User: The target here is acyl carrier protein from Acidimicrobiales, possibly one domain of it; proteins of this family carry growing acyl chains during fatty acid synthesis. The binder is an antibody Fv, a VH paired with a VL.
Target: MSDDTFAWVRAQLAGVLGLPEDDIARGSRLADDLDADSIDLIEVVNKAEVAFGIEIPEDDLYDIESVDEFVQLVDARRTDA
Starting Fv: VH: QVQLVQSEAEVKKPGSSVKVSCKASGGDFNKRKISWVRQAPGQGLEWMGGIRMRSGMTNYAQKFQGRVTITADKSTSTAYMELSSLRSEDTAVYYCARLPTFLDPGSRGDDDYWGQGTLVTVSS VL: DIQMTQSPSSLSASVGDRVTITCRASQSVIFLLNWYQQKPGKAPKLLIYAARNLDSGVPSRFSGSGSGTDFTLTISSLQPEDFATYYCQQSARRPITFGQGTKVEIK

Predicted starting complex, target first:
Amino acid sequence: MSDDTFAWVRAQLAGVLGLPEDDIARGSRLADDLDADSIDLIEVVNKAEVAFGIEIPEDDLYDIESVDEFVQLVDARRTDA
Amino acid sequence: QVQLVQSEAEVKKPGSSVKVSCKASGGDFNKRKISWVRQAPGQGLEWMGGIRMRSGMTNYAQKFQGRVTITADKSTSTAYMELSSLRSEDTAVYYCARLPTFLDPGSRGDDDYWGQGTLVTVSS
Amino acid sequence: DIQMTQSPSSLSASVGDRVTITCRASQSVIFLLNWYQQKPGKAPKLLIYAARNLDSGVPSRFSGSGSGTDFTLTISSLQPEDFATYYCQQSARRPITFGQGTKVEIK
Repeated sequence: MSDDTFAWVRAQLAGVLGLPEDDIARGSRLADDLDADSIDLIEVVNKAEVAFGIEIPEDDLYDIESVDEFVQLVDARRTDA
Repeated sequence: QVQLVQSEAEVKKPGSSVKVSCKASGGDFNKRKISWVRQAPGQGLEWMGGIRMRSGMTNYAQKFQGRVTITADKSTSTAYMELSSLRSEDTAVYYCARLPTFLDPGSRGDDDYWGQGTLVTVSS
Repeated sequence: DIQMTQSPSSLSASVGDRVTITCRASQSVIFLLNWYQQKPGKAPKLLIYAARNLDSGVPSRFSGSGSGTDFTLTISSLQPEDFATYYCQQSARRPITFGQGTKVEIK
């Protein structure tokens, strides 16, 4: 589940950001390392909600800084679904 | 300290094009996004589009799709906005700006995240 | 597109007054809302990002609150330098959209 979630998130971030997937690691910081902003993150959140049939609470996004933190959030919602 | 300096005001005829420059100095320009926002006289702010300086990827508001082209030259830390087929209603101040988010917070102290603006006047 | 509606469109107040400006989004923007101050002939200046975070160097009399669709900018004790037009702006979806502005005039 968590490795599957990371692979999916990496692919979506690569598409949204215009980056090669290989540039995206679990430890990558969304803003500082990947040049992502809140619109980019929300776009991936919306895709995840549709793709996995989940709801990601907006308050859980406030402190997300890294790819791994975001993957953990998505994975937690997928596990509960 | 990042500063955004724009090209000088221009007077244009209907049907022509304008290209406004936005040069960044200081900071890590290559890790930033640049938006273009315009303001017609006495009116509010309207986002036109933006560019990721790292990848060159652009996004445009639907209203301007087909008329606006945003580009960047990383070697000179300069973004450009070109608006074609100008009409009188395109008379506005055009700003380049970095619009903050929680992932990319605002200025650090007195840094300017907006250019000074470029007045483009379209008149026959 | 997400429409941002500010209220009031203008107001007059005295130095020392508490001023409240509201911003409503046509759909949820979560907490992804910024507030700007603009004085005549100048570019907008960031005041608040992500609904409630004061930008560096902004006086503490400014504050922001809200989430989802309803947001508030408050000036706790209005100063002469605070007469300006104030804009909210959402960063949740493209196209990025601004409120129509609220003009604050000093009596």
Where on the target does the Fv sit?

Expert: On a patch built from helix residues 15-17, 31-34, 38-42, 58, 61 and 62 and the loops at 18-19 and 35-37. It mixes acids (Asp32, Asp33, Asp35, Asp37, Asp40, Glu58) with greasy residues (Val16, Leu17, Ile39, Leu41, Ile42, Leu61) and Tyr62. Binder residues carry H: or L:, numbered sequentially along each chain; residues without a prefix are the target's. Both the structures and the effects on binding come from computation, with modelled interfaces being scored and nothing measured. Each variant is compared with the template, the best design so far.

User: Start with the light chain's first loop. L:Ile30 packs against Ile42 and Glu58, and L:Phe31 against Leu61 and Tyr62. What if valine replaces L:Ile30 and isoleucine replaces L:Phe31?

Expert: The modelled interaction is essentially unchanged, so the template stays. L:Val30 keeps only Glu58 and L:Ile31 only Tyr62. Both new side chains are smaller but still greasy, which may be why contact shrinks without a clear penalty.

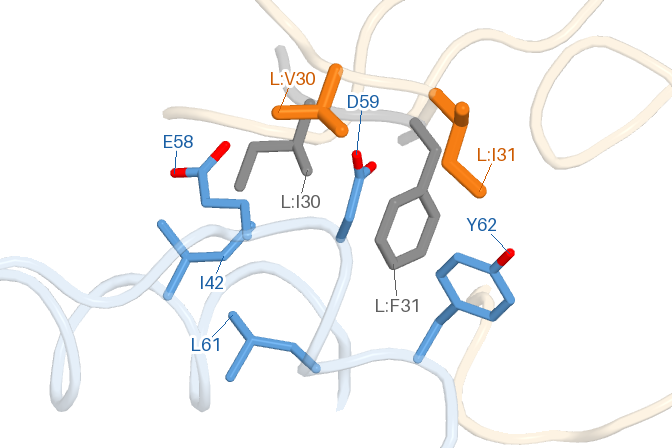
Valine in place of L:Ile30 and isoleucine in place of L:Phe31, near Ile42, Glu58, Asp59, Leu61 and Tyr62; old side chains are gray, new ones orange and target residues blue. Here and below, any dashes link polar atoms that lie close in one sampled model; the description keeps to bonds found in a majority of the models.

User: Now methionine in place of both H:Leu103, which sits on Asp37 and Leu41, and L:Leu32, which sits on Ser38 and Ile42?

Expert: This pair is predicted neither to stabilize nor to destabilize the complex, and the template is kept. H:Met103 adds Leu30 to its contacts, and L:Met32 holds the same two residues as before. Nearby, L:Ile30 loses Ile42. One greasy side chain has replaced another at each position, which fits a flat result.

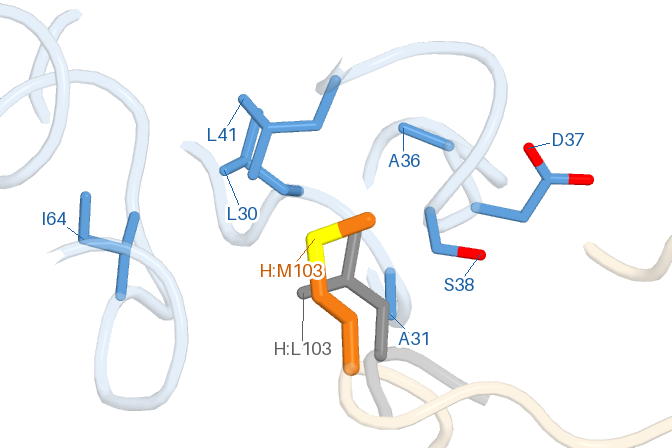
Methionine in place of H:Leu103, near Leu30, Ala31, Ala36, Asp37, Ser38, Leu41 and Ile64.

User: And methionine in place of H:Leu103 alone?

Expert: Binding is again predicted to be level with the template, which doesn't change. On its own, H:Met103 reaches Leu30 and Ala36 while keeping Asp37 and Leu41. The extra contacts bring no visible gain, so counting neighbors is a poor guide here.

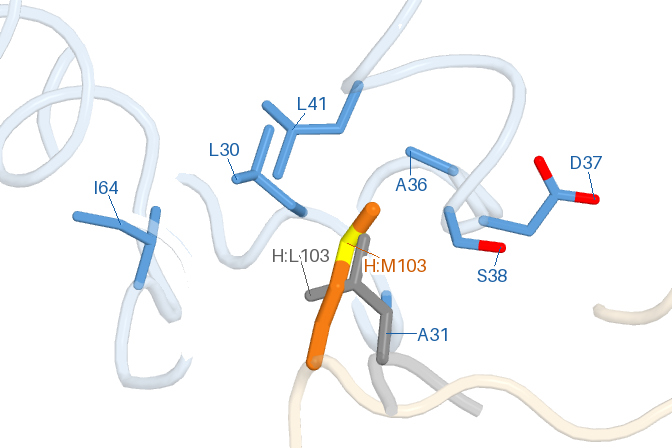
Methionine in place of H:Leu103 as a single replacement, near Leu30, Ala31, Ala36, Asp37, Ser38, Leu41 and Ile64.

User: Two residues at the margins next: asparagine in place of H:Arg32, which only grazes Asp35, and valine in place of L:Asn53, which only grazes Tyr62.

Expert: The computed effect is neutral, and neither replacement is carried forward. H:Asn32 still just skims Asp35, and L:Val53 has no lasting contact with the target. Since the old side chains did little in this model, there was probably little to lose.

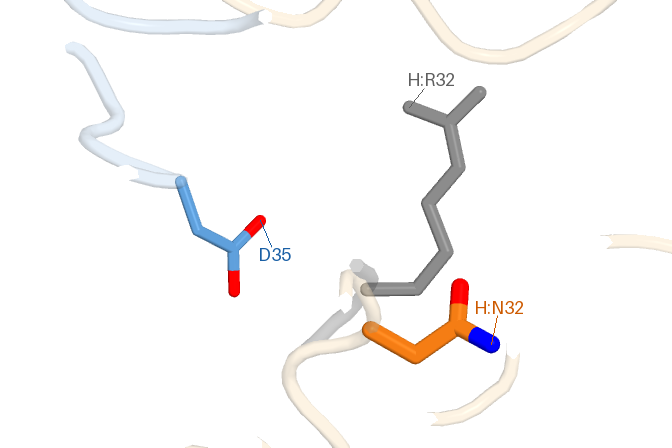
Asparagine in place of H:Arg32, near Asp35.

User: H:Arg52 looks busier. Its side chain hydrogen-bonds to the backbone of Asp35 and forms a salt bridge with Asp40. What does glycine do there?

Expert: Surprisingly, the variant is predicted to bind about as well as the template, which remains in place. H:Gly52 merely brushes Asp35. H:Arg54 now packs on Asp35 but gives up its salt bridge with Asp23. The contacts alone don't explain why losing so much costs so little.

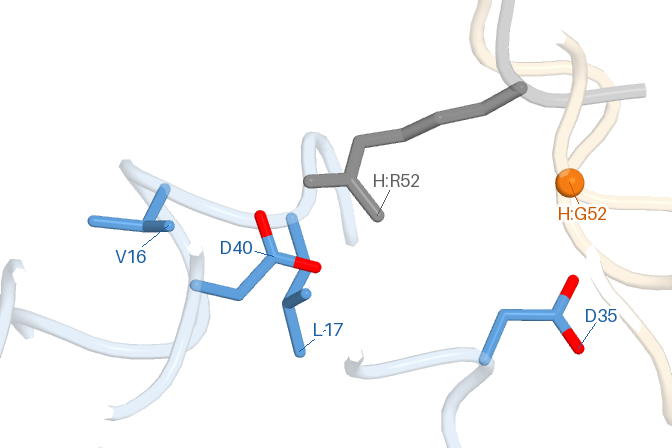
Glycine in place of H:Arg52, near Val16, Leu17, Asp35 and Asp40.

User: Back to H:Leu103 on Asp37 and Leu41, this time with isoleucine, together with tyrosine in place of L:Ser91, whose backbone hydrogen-bonds to Ser38.

Expert: Together these are predicted to stabilize the complex, and both enter the template. H:Ile103 touches Asp37, Ser38 and Leu41. L:Tyr91 keeps the backbone hydrogen bond and also packs on Ser38; its large aromatic ring offers more surface than serine, which may help. Elsewhere, the side chains of H:Arg32 and H:Ser55 gain hydrogen bonds to the backbones of Asp32 and Leu17, and H:Ser55 packs on Gly18. In exchange, H:Thr101 and H:Phe102 stop packing on Ser38, and L:Ile30 leaves Ile42. The two replacements came together, so neither can be given the credit.

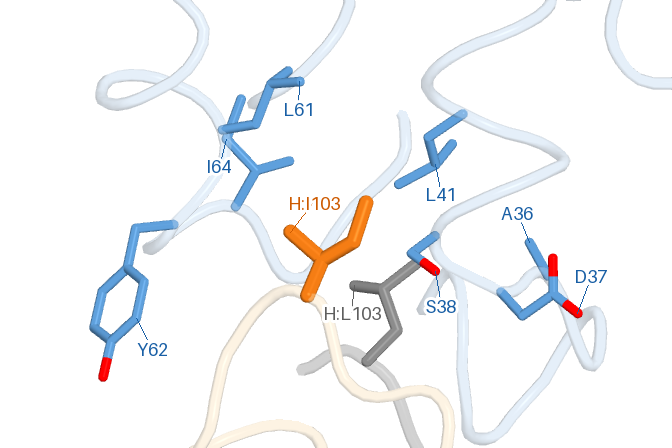
Isoleucine in place of H:Leu103, near Ala36, Asp37, Ser38, Leu41, Leu61, Tyr62 and Ile64.

User: With that as the template, what about arginine in place of H:Gly109, which has no steady contact with the target?

Expert: No clear change is predicted, so H:Gly109 stays. The arginine only skims Ala31. L:Leu32 gains Ile42, while H:Arg32 loses its hydrogen bond to the backbone of Asp32. A positive charge near an acidic patch seems to need a steady partner to count, and this one finds none.

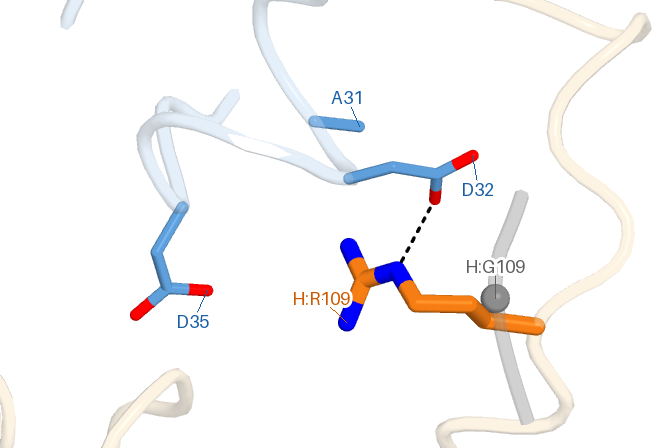
Arginine in place of H:Gly109, near Ala31, Asp32 and Asp35.

User: H:Thr101 packs on Asp37 and shares a backbone-to-backbone hydrogen bond with Ser38. Would lysine be better?

Expert: The modelled interaction gets neither stronger nor weaker, and threonine is retained. H:Lys101 keeps both contacts, adds Ala31 and forms a salt bridge with Asp35, while H:Lys33 picks up one with Asp40. The charges are well matched, yet the prediction doesn't reward them; the contacts don't say why.

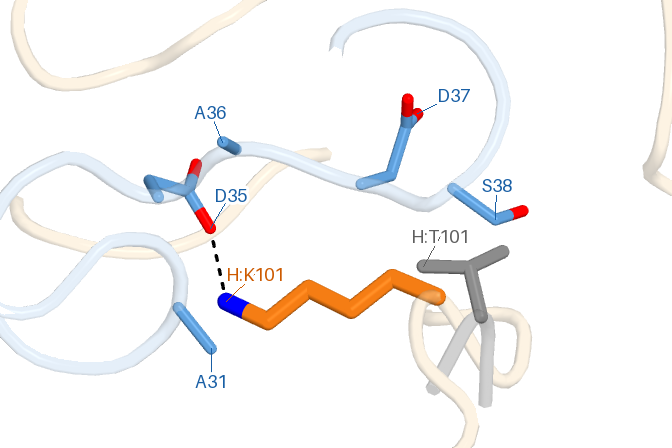
Lysine in place of H:Thr101, near Ala31, Asp35, Ala36, Asp37 and Ser38.

User: Return to H:Arg52, which in this template also packs on Leu17, besides its hydrogen bond to the backbone of Asp35 and its salt bridge with Asp40. Try methionine.

Expert: This one is computed to be unfavorable, and arginine stays. H:Met52 packs on Asp35 and loses all the earlier contacts. New salt bridges from H:Arg32 to Asp35 and from H:Lys33 to Asp40 don't make up for it, and H:Arg32 drops its bond to the backbone of Asp32. A greasy side chain against a charged aspartate is a poor match, which may be the reason. The lost salt bridge can't be the whole story, because glycine lost it too without a predicted penalty, though in the earlier template.

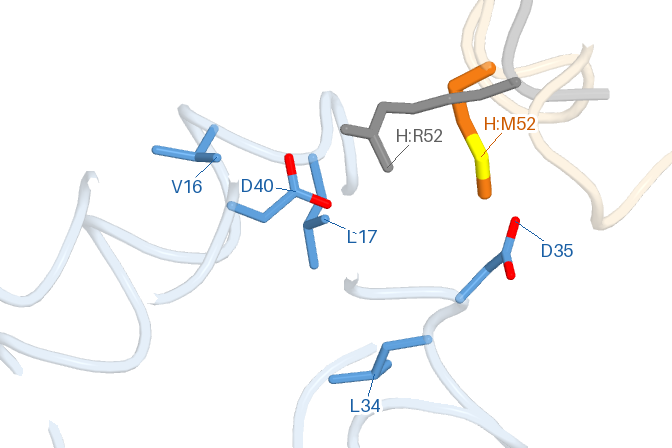
Methionine in place of H:Arg52, near Val16, Leu17, Leu34, Asp35 and Asp40.

User: Next, lysine in place of H:Arg54, which packs on Leu19, pairs with Asp23 and hydrogen-bonds to the backbone of Asp33. Arginine also replaces H:Gly106, which has no steady contact.

Expert: The pair is predicted to leave binding where it was, so neither is adopted. H:Lys54 keeps only Leu19, while H:Arg106 forms a salt bridge with Asp63. H:Arg32 again loses the backbone of Asp32. A loss at one position may be offsetting a gain at the other, but this variant can't separate them.

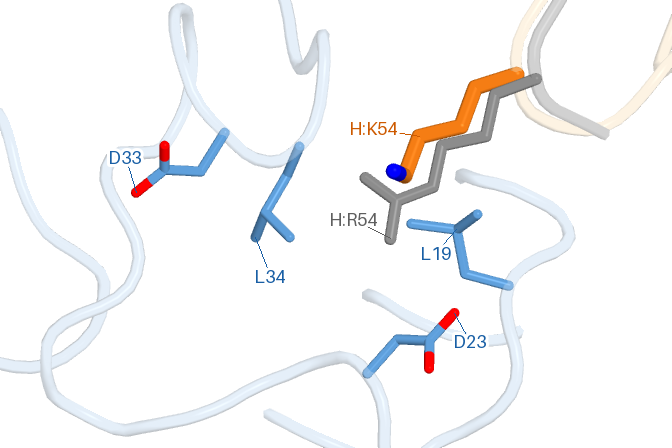
Lysine in place of H:Arg54, near Leu19, Asp23, Asp33 and Leu34.

User: H:Asp104 packs on Asp63 and lies close to Glu65, so like charges face each other. Consider glutamate there, with proline in place of L:Phe31, which packs on Tyr62.

Expert: The result is a predicted tie, and the template holds. H:Glu104 is still negative, so the unfavorable pairing with Asp63 and Glu65 persists. L:Pro31 has no steady contact with the target, H:Pro105 comes away from Tyr62, and H:Arg32 loses its bond to the backbone of Asp32.

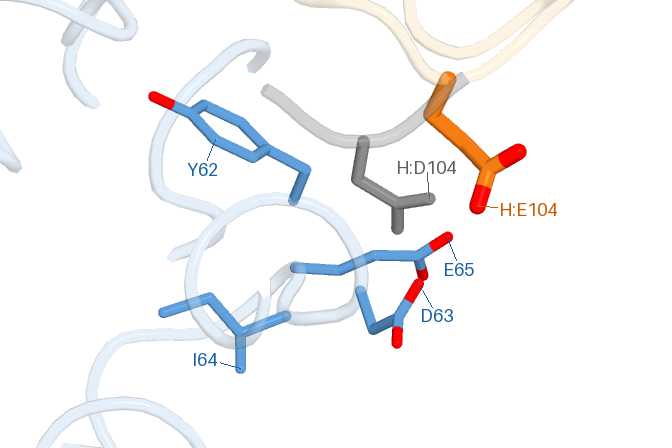
Glutamate in place of H:Asp104, near Tyr62, Asp63, Ile64 and Glu65.

User: Then remove that charge: serine in place of H:Asp104, plus leucine in place of H:Ile103, which packs on Asp37, Ser38 and Leu41.

Expert: Again the complex is predicted to be about equally stable, and both old residues remain. H:Leu103 keeps Ser38 and Leu41 but not Asp37. H:Ser104 only brushes Tyr62, Asp63, Ile64 and Glu65. Serine is neutral, so the like-charge clash is gone, but any benefit is either small or hidden by the other replacement.

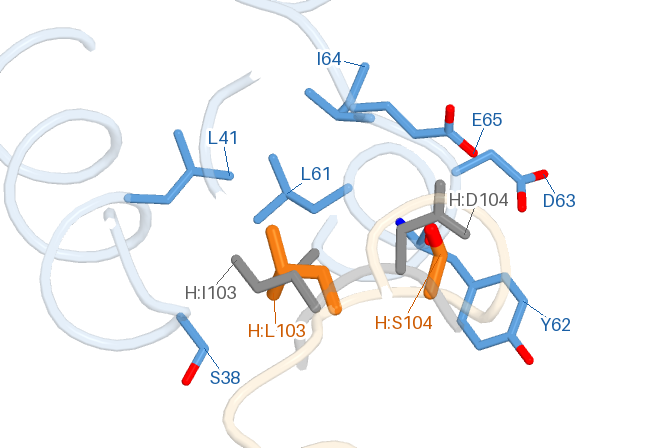
Leucine in place of H:Ile103 and serine in place of H:Asp104, near Ser38, Leu41, Leu61, Tyr62, Asp63, Ile64 and Glu65.

User: What about tryptophan in place of H:Ser107, which grazes Arg29, Asp32 and Glu65, with isoleucine in place of L:Leu32, which packs on Ser38?

Expert: No meaningful shift is predicted, and the template stands. H:Trp107 finds no steady contact, so its size goes unused. L:Ile32 holds Ser38 and adds Ile42. Around them, H:Phe102 gains Ser38 and Leu41 and L:Ile30 gains Ile42, but H:Arg32 and H:Ser55 lose their bonds to the backbones of Asp32 and Leu17, and H:Arg52 leaves Leu17. Gains and losses may roughly cancel.

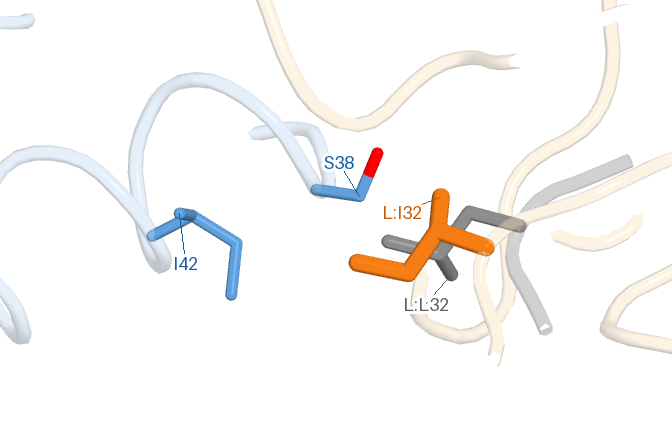
Isoleucine in place of L:Leu32, near Ser38 and Ile42.

User: H:Lys33 seems well placed. It forms salt bridges with Asp35 and Asp37, packs on Asp37, and hydrogen-bonds to Asp35 through its own backbone and to the backbone of Asp35 through its side chain. What would serine do?

Expert: Serine is predicted to strengthen binding, and it joins the template. H:Ser33 keeps the hydrogen bond from its backbone to Asp35 and makes another with its side chain, but both salt bridges go. H:Thr101 gains a backbone hydrogen bond to Ser38 and H:Phe102 packs on Ala31; H:Arg32 loses the backbone of Asp32, and L:Arg94 loses its salt bridge with Glu43. Serine is small and polar, so it can still satisfy Asp35, but the contacts don't fully explain why giving up two salt bridges helps.

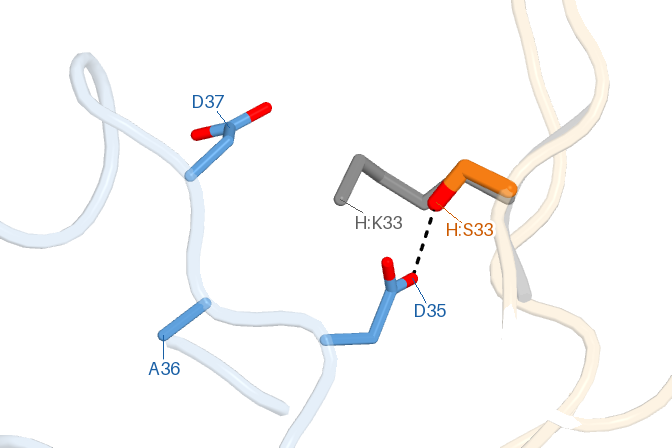
Serine in place of H:Lys33, near Asp35, Ala36 and Asp37.

User: H:Arg52 once more, packing on Leu17, hydrogen-bonding to the backbone of Asp35 and pairing with Asp40. Is lysine a fair substitute?

Expert: By the prediction, yes: it performs on a par with arginine, which is kept. H:Lys52 retains the hydrogen bond and the Asp40 salt bridge and adds one with Asp37, though it lets go of Leu17. H:Asp104 comes close to Asp63, like charge to like. Keeping the positive charge plausibly explains why lysine is tolerated.

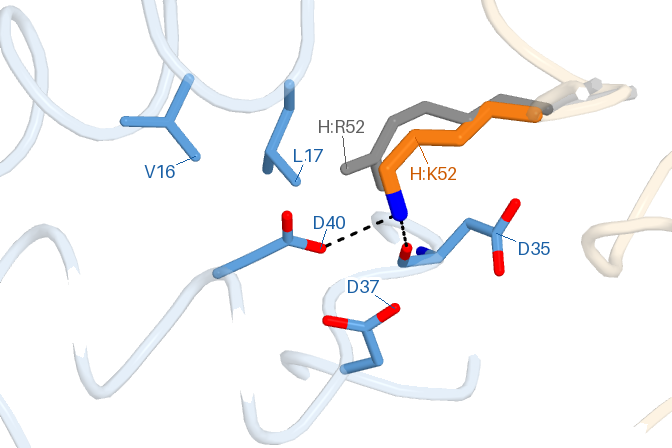
Lysine in place of H:Arg52, near Val16, Leu17, Asp35, Asp37 and Asp40.

User: And valine in place of L:Ala92, which only grazes Ile39 and Ile42?

Expert: It is computed to be favorable, and valine is carried forward. L:Val92 now packs on Ile42, and H:Arg32 gains a salt bridge with Asp35. A larger greasy side chain beside a greasy isoleucine is a natural match and the likeliest reason.

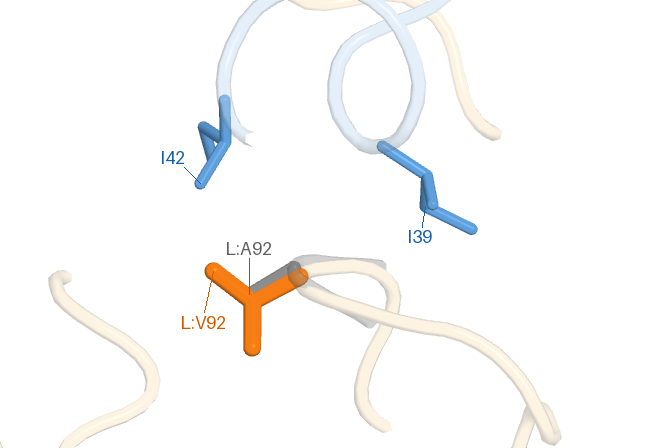
Valine in place of L:Ala92, near Ile39 and Ile42.

User: Which design comes out on top overall?

Expert: The one with H:Ile103, L:Tyr91, H:Ser33 and L:Val92. It is predicted to bind far better than the starting Fv, although its modelled interface is only moderately confident.
Best design: VH: QVQLVQSEAEVKKPGSSVKVSCKASGGDFNKRSISWVRQAPGQGLEWMGGIRMRSGMTNYAQKFQGRVTITADKSTSTAYMELSSLRSEDTAVYYCARLPTFIDPGSRGDDDYWGQGTLVTVSS VL: DIQMTQSPSSLSASVGDRVTITCRASQSVIFLLNWYQQKPGKAPKLLIYAARNLDSGVPSRFSGSGSGTDFTLTISSLQPEDFATYYCQQYVRRPITFGQGTKVEIK

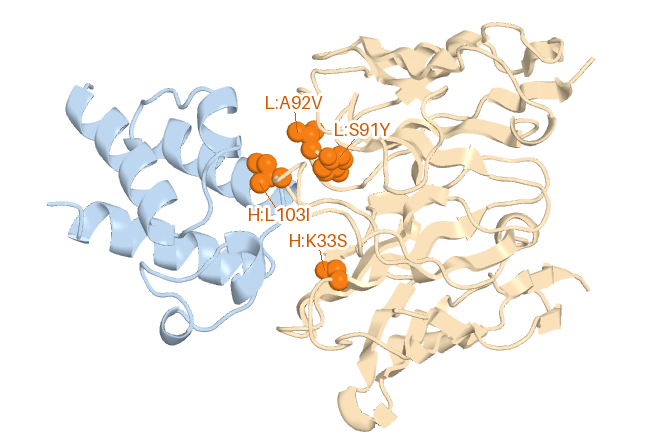
The whole final complex, target in pale blue and binder in pale orange, with the side chains that differ from the start shown as orange spheres.

User: So what does this target want from a binder?

Expert: The predictions favor matching each part of the patch rather than adding charge everywhere.

Facing the acids, H:52 suits a positive side chain: arginine and lysine score alike and methionine is worse, though glycine's neutral result in the earlier template leaves some doubt. H:Arg54 and L:Arg94 also serve this area in the final model; lysine at H:54 was tried only alongside another replacement, and L:94 was never varied. At H:33, small, polar serine is favored over lysine, and a lysine at H:101 brings no gain despite its new salt bridge.

Facing the greasy residues, L:92 favors valine over alanine, packing on Ile42. H:103 accepts leucine, methionine or isoleucine. Tyrosine at L:91 is promising against Ser38, but it arrived with H:Ile103, so their shares are unknown. L:30 to L:32 lie near Ile42, Glu58 and Tyr62 and tolerate the changes tried, mostly in pairs.

What to avoid is a greasy methionine at H:52, and relying on bulk or charge that finds no steady partner, as at H:107 and H:109. An acid at H:104 faces Asp63 and Glu65 and looks poorly matched, but replacing it showed no clear benefit. Whether any of these designs really binds remains unknown.